# Designing a minibinder against an SRPBCC family protein

The surface this binder covers is mostly oily: a helical stretch rich in leucine and methionine, flanked by loops bearing phenylalanine and proline. Beside it lie strands that offer arginines and backbone hydrogen-bonding groups. The surface belongs to an SRPBCC family protein from a Flavobacteriales bacterium, and the binder has 67 residues, arranged as two helices joined by a loop.

Target sequence: MNSGSTAKMARRSGDRRAIALNGNNEMKDHVIERRILLPIRQKEAWDFFSTPMNLARITPEDMRFEILTEHPERPIFSGMHITYRVRPLFRVPMTWRTEIREVEAPFAFTDAQINGPFAKWEHEHSFVGTPHGIRVVDRVVYRLPFGMLGRLMHTLVVKSRVEAIFDHREKVLRAIFALK

Starting binder: MSELEEIEKFLKEYLKYKDENGDKYAEEYAAKSDDPEEYLRFADVFNKTSRRVVEKKIREIRREMRQ

Computed backbone of the complex, before any changes:
Amino acid sequence: MNSGSTAKMARRSGDRRAIALNGNNEMKDHVIERRILLPIRQKEAWDFFSTPMNLARITPEDMRFEILTEHPERPIFSGMHITYRVRPLFRVPMTWRTEIREVEAPFAFTDAQINGPFAKWEHEHSFVGTPHGIRVVDRVVYRLPFGMLGRLMHTLVVKSRVEAIFDHREKVLRAIFALK
Amino acid sequence: MSELEEIEKFLKEYLKYKDENGDKYAEEYAAKSDDPEEYLRFADVFNKTSRRVVEKKIREIRREMRQ
């Protein structure tokens, strides 16, 4: 969309026109954003979410999530690649490789797909202090493969699956941390 | 023209488009993957699933229109 520092903060009136001017029918990005308030401290939230091994604990069991990258107990860093084996859609096992980007400890990081089942998957994590604990914000920008064929299936099937994954994530996080 | 007739027409066009282009999308998807065989399997399941879902929707619409 925008490039350059000043243009990134400018009015968004041109965003729709810029998409049209590119002259393509590229699939529209889908966005899911979820927020959960956990009664924990900033460091505790960071230590949990910056440790790849913990991702398996908050992923639905039917995804059969397995981290293939060595030493998943080590904290993330910018440029780190993580490879998983998972069944994200239709119960089909897939190898998914992502890169950790823009680590700003203890506040934020992004996990972006390098090769995987989606055409695009960028998962931003933010940890915002509040008087009542840490607000964990997950924002995913994603796009299905298969062009036009994927758009209808997103509406009918895939959107609900993605939402259910985050519903599960929220339930488990509340269980892990609510007893504290 | 009823909204149901428009939806049915769209779904049939989707299936035709899928028949004409599905193999191409599957090949492109697998060619760019770390594991082409695995990704072809996913594309095959996607194609079969999408046909089943859309055909069911068409039958439901036709049933509603007869009432």

Every structure here, and every rise, fall or standstill in binding, is a computational estimate with no measurement behind it. Each trial alters the running best, which at first is the starting binder. Swaps always refer to binder positions.

1. The first swap is D34P, and its predicted consequence is that binding worsens. In the binder's loop, D34 forms a salt bridge with the target's R97 and a backbone hydrogen bond to N115. Proline rests against the target's T95 and N115 but makes neither bond, having no charge and no backbone NH. Those missing bonds are the likely cost, though the rigid ring may also strain the loop. D34 stays.

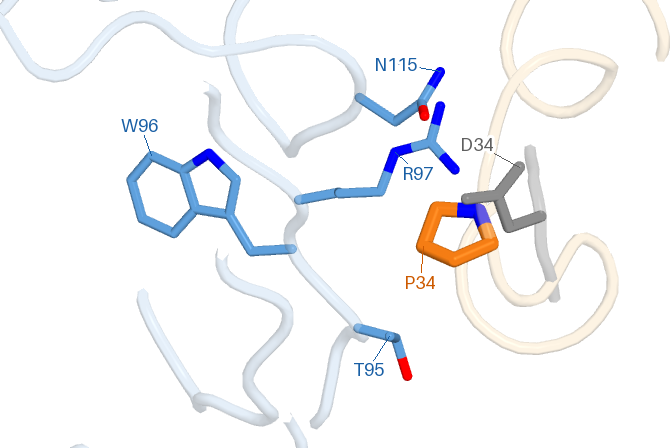
The D34P swap beside target residues T95, W96, R97 and N115, with the old side chain in gray, the new one in orange and the target's residues in blue. The close-ups each come from a single predicted structure, whose polar contacts are dashed; the text counts only contacts that most of the models share.

2. It would seem from the prediction that F46L leaves affinity for the target far lower. F46 projects from the binder's second helix into the middle of the oily patch, meeting the target's F90, F146, L149, G150 and M153. With leucine, the complex cannot be modelled reliably, so there are no new contacts to read. Leucine is also hydrophobic, but it probably lacks the reach and flat face to span this site. The swap is dropped.

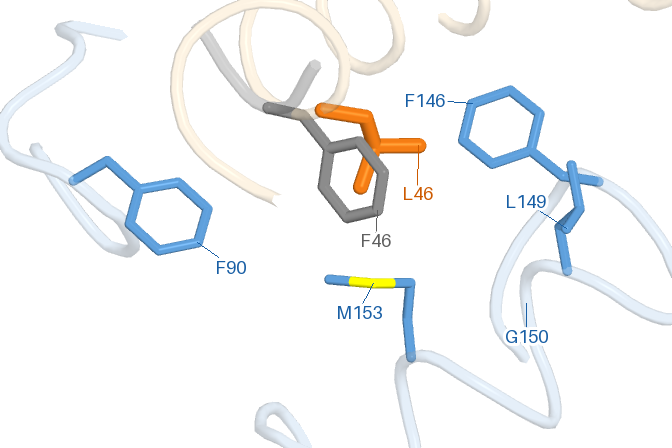
The F46L swap with target residues F90, F146, L149, G150 and M153.

3. K18L versus the running best: stronger predicted binding. Position 18, on the binder's first helix, leans on the target's L149 both before and after the swap. Lysine offers that leucine a flexible chain with a charged tip, whereas leucine offers a wholly nonpolar surface, which plausibly suits it better. The gain comes even though the binder's F42 loses touch with the target's F146, and F46 with G150. K18L joins the running best.

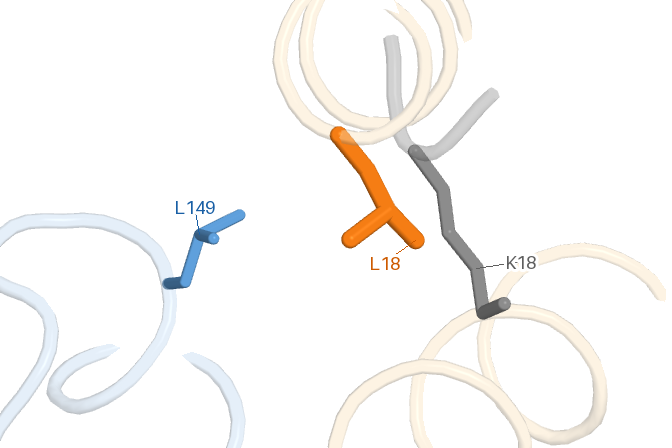
The K18L swap next to the target's L149.

4. Adding V54E to the binder should, by the calculation, make binding much weaker. V54, on the second helix, only grazes the target's L152, and the glutamate variant yields no trustworthy arrangement of the two proteins. So light a contact hardly explains so large a loss. A charge may be unwelcome beside the target's oily helix, or it may disturb the packing between the binder's own helices. Valine remains.

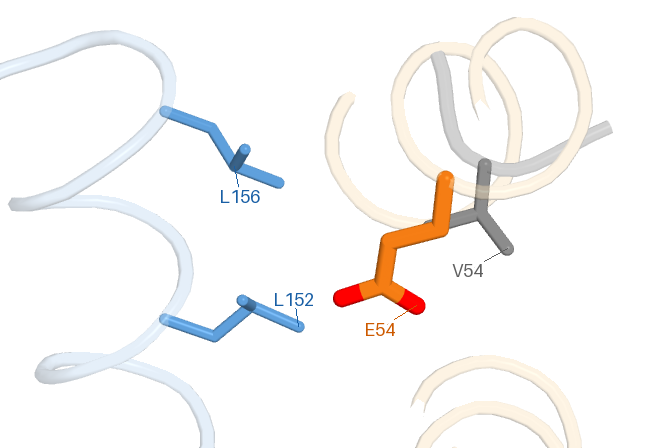
The V54E swap near target residues L152 and L156.

5. F42N, compared with the running best, is predicted to reduce affinity sharply. F42, on the second helix, nestles among the target's L89, F90, V92 and M94, all of them nonpolar. With asparagine, the binder's placement becomes uncertain. A small polar amide would probably leave much of this site unfilled and find few hydrogen-bonding partners there. F42 is retained.

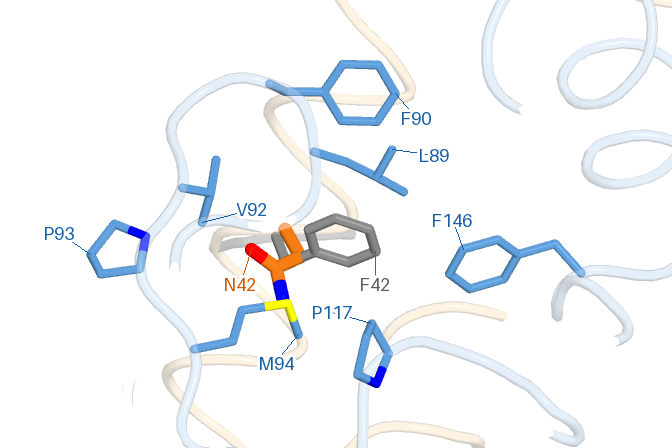
The F42N variant laid onto the earlier design's pose, with target residues including L89, F90, V92 and M94.

6. Should F10Y be adopted, the target is expected to be held about equally tightly. Either ring, extending from the first helix, lies against the target's L152. Tyrosine preserves the aromatic surface, and its hydroxyl picks up no hydrogen bond to the target, which may be why little changes. The running best keeps F10.

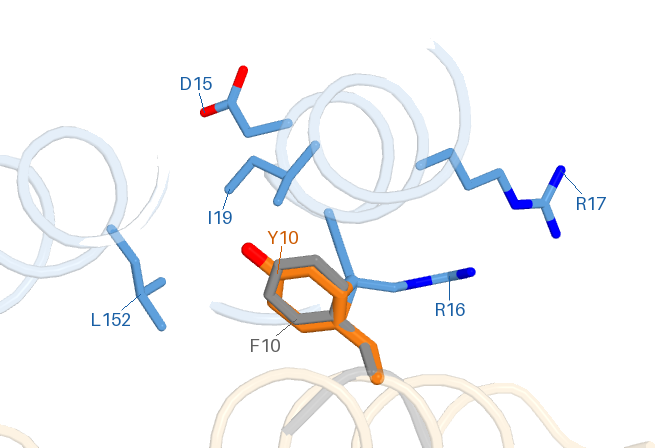
The F10Y swap, with the old binder laid onto the new pose, near the target's L152, D15, R16, R17 and I19.

7. Next is L18V, and the computed consequence is that binding worsens. Valine still reaches the target's L149, but nearby contacts shift. The binder's Y25 loses L149, and Y29 loses its packing and backbone hydrogen bond with the target's P117, while a few contacts form elsewhere. Being nonpolar is apparently not enough at position 18: valine is shorter than leucine, and its branching close to the backbone suits a helix less well. L18 stays.

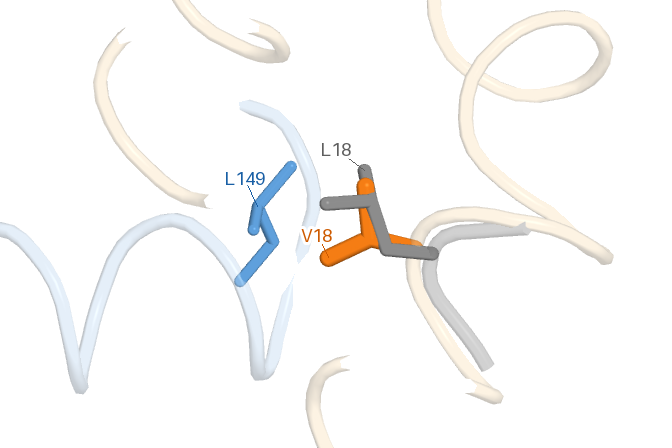
The L18V swap next to the target's L149.

8. It would seem that Y29L, A43M and V54I together leave predicted affinity far lower. Y29, on the first helix, lies against the target's P117, P145 and F146 and hydrogen bonds to the backbone of P117. On the second helix, A43 meets the target's F146 and V54 skims L152. The variant has no dependable model. Leucine cannot make tyrosine's side-chain hydrogen bond, and methionine could crowd the space alanine occupies, but no single swap can be blamed. All three are discarded.

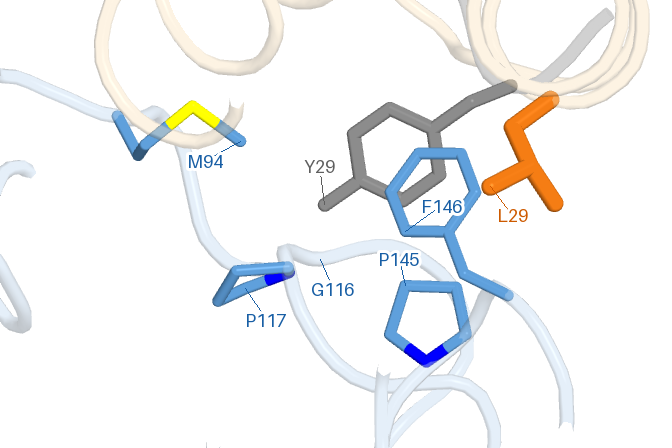
The Y29L swap with target residues M94, G116, P117, P145 and F146.

9. F46M versus the running best: weaker in the prediction. Methionine keeps the contacts with the target's F90 and M153 and adds L89, but lets go of F146 and L149. The binder's Y39 also loses a hydrogen bond to the target's G116 backbone. The setback is smaller than with leucine, perhaps because a longer, flexible chain can fill part of the site, yet neither seems to replace a broad ring. F46 remains.

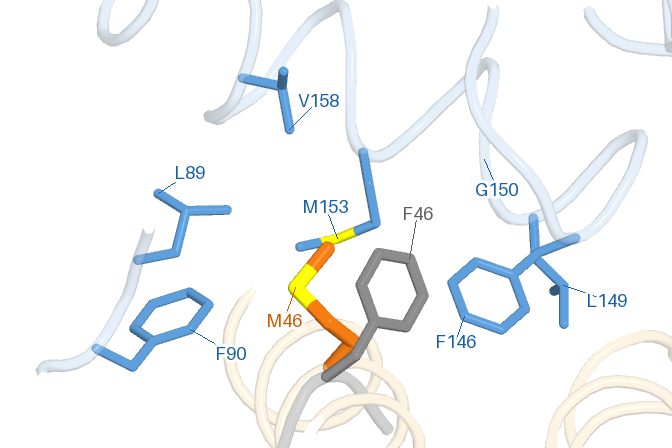
The F46M swap among target residues including L89, F90, F146, L149 and M153.

10. Adding F42W to the binder is expected to make binding much weaker. Tryptophan still meets the target's L89, V92 and M94, but trades F90 for P117. Meanwhile the binder's Y29 loses its packing and hydrogen bond with P117, and E38 loses contact with the target's P93. The larger ring may be displacing its neighbours. Together with the asparagine result, this suggests that the site selects for size and shape as well as oiliness. The swap is set aside.

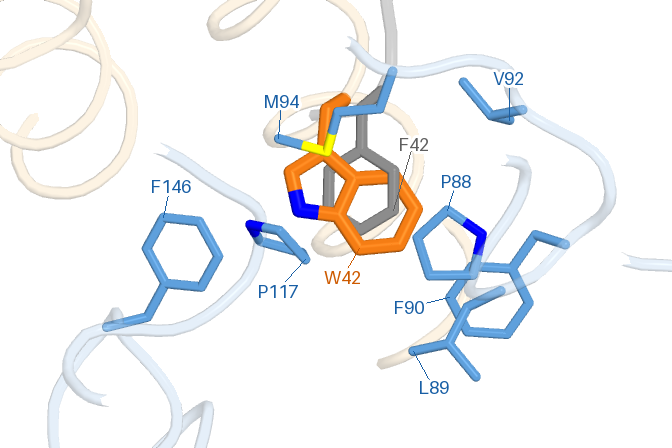
The F42W swap among target residues including L89, F90, V92, M94 and P117.

11. Y17D, compared with the running best, is predicted to roughly preserve affinity. On the first helix, Y17 touches the target's M148 and L149, while aspartate touches only M148. Near the start of that helix, the binder's L4 and I7 gain contact with the target's R16, and I7 with I19. Those gains may offset the loss, or position 17 may be exposed enough to tolerate a charge. Y17 stays.

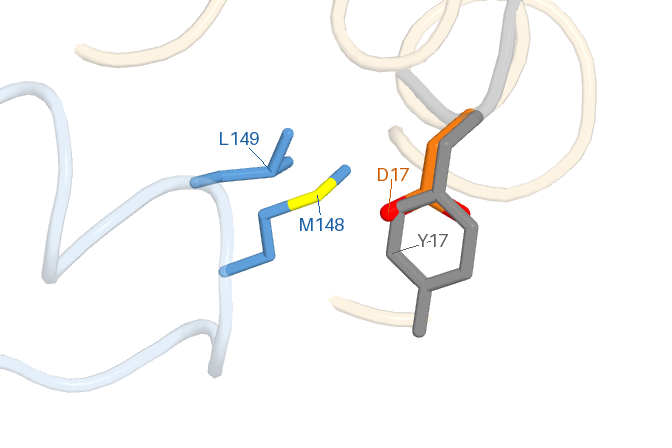
The Y17D swap, with the old binder laid onto the new pose, beside target residues M148 and L149.

12. Should N47F be adopted, the target is predicted to be held more tightly. N47, on the second helix, scarcely reaches the target's L149, whereas phenylalanine settles against both L149 and F146. The neighbouring F46 gives up the target's L149 and regains G150, and F42 loses F90. The likely benefit is that a ring now covers oily surface that a short polar side chain left largely unused. N47F is carried forward alongside K18L.

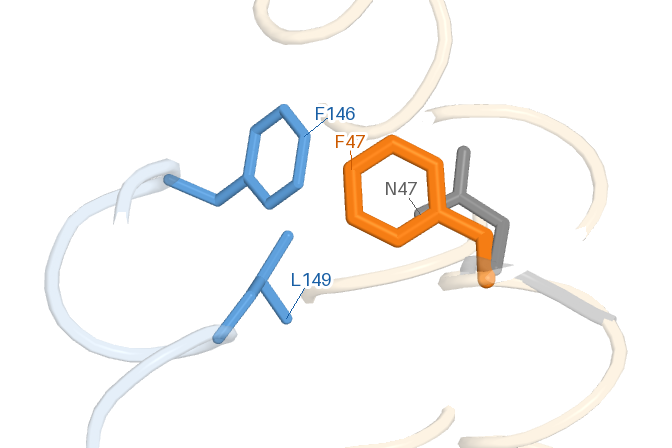
The N47F swap beside target residues F146 and L149.

13. L11Y, S33R and S50A arrive together, and the computed consequence is that binding improves. On the first helix, Y11 rests on the target's L152, which leucine only brushed. In the loop, S33 was in marginal contact with the target's N115, while the longer R33 hydrogen bonds to the backbone of G116 and F118. On the second helix, A50 keeps serine's contact with the target's M153, and is both less polar and more at home in a helix. The binder's K32, E38 and Y39 lose hydrogen bonds to N115, T95 and G116, respectively. Any of the swaps could be helping, so the credit is shared, and all three enter the running best.

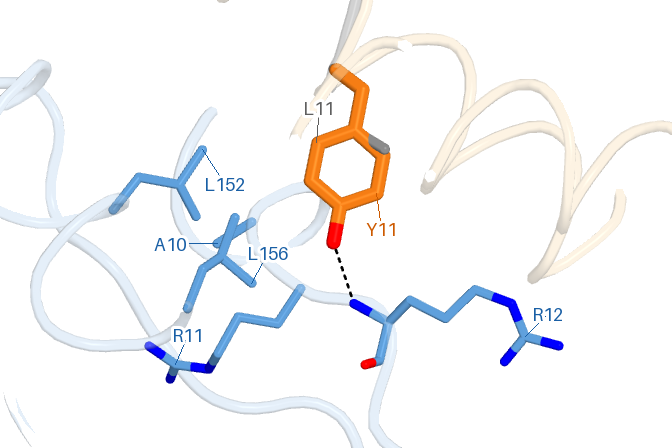
The L11Y swap, with the old binder laid onto the new pose, near target residues including R12, L152 and L156.

14. It would seem that I7D leaves modelled affinity about where it was. I7, early in the first helix, lies against the target's R12. Aspartate keeps that contact and forms salt bridges with R12 and R16. Elsewhere, the binder's E64 pairs with the target's K8, but K57 comes close to the like-charged R11. Exposed salt bridges often add little because water competes for both partners, which may be the case here. I7 is kept.

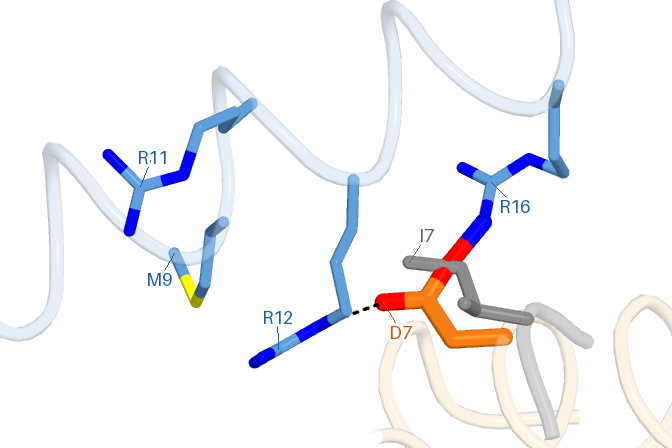
The I7D swap with target residues M9, R11, R12 and R16.

15. F46Y versus the running best: far weaker predicted binding. Tyrosine keeps the target's F90, F146 and M153 but loses L144 and G150, and the binder's R33 loses its hydrogen bond to the F118 backbone. The added hydroxyl probably has neither room nor a partner in this enclosed, nonpolar site. The same chemical change was harmless at position 10, so the surroundings appear to set its cost. F46 stays.

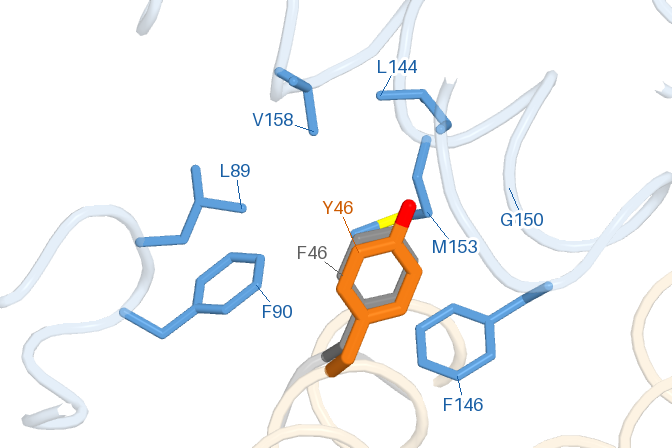
The F46Y swap among target residues including F90, L144, F146, G150 and M153.

The best design overall comes from trial 13 and carries L11Y, K18L, S33R, N47F and S50A. It is predicted to bind far better than the starting binder, and its interface is modelled with confidence.

Final binder: MSELEEIEKFYKEYLKYLDENGDKYAEEYAAKRDDPEEYLRFADVFFKTARRVVEKKIREIRREMRQ

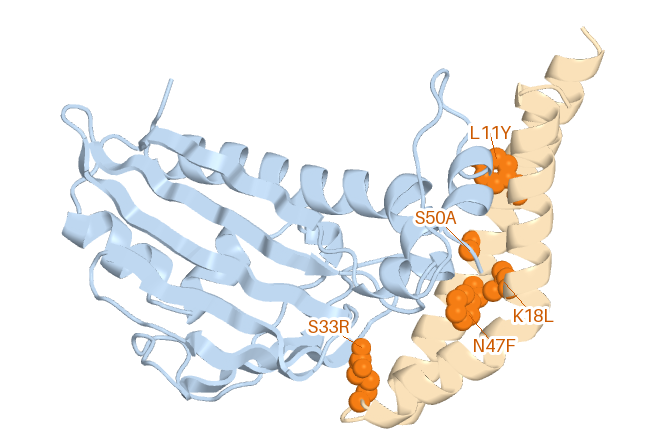
The whole final complex, with the target in pale blue, the binder in pale orange and the side chains that differ from the start as orange spheres.

Against this target, the predictions favor a core of closely fitted phenylalanines on the binder's second helix. F42 sits by the target's L89, V92 and M94, and F46 lies among F90, F146 and M153. Every replacement tried at either position lowers predicted affinity, whether smaller, larger, more flexible or more polar. Around that core, the models reward nonpolar cover for the target's L149 and F146, with leucine at binder position 18 and phenylalanine at 47.

Along the polar border, they favor keeping the binder's D34 opposite the target's R97. Y11, R33 and A50 are supported as a set, while Y29 and A43 are sensible to keep, though never tested alone. Positions 7, 10 and 17 look more forgiving, and new salt bridges from position 7 bring no clear predicted gain. The changes to avoid, on these predictions, are proline at 34, shortening 18 to valine, glutamate at 54 and, above all, tampering with the rings at 42 and 46.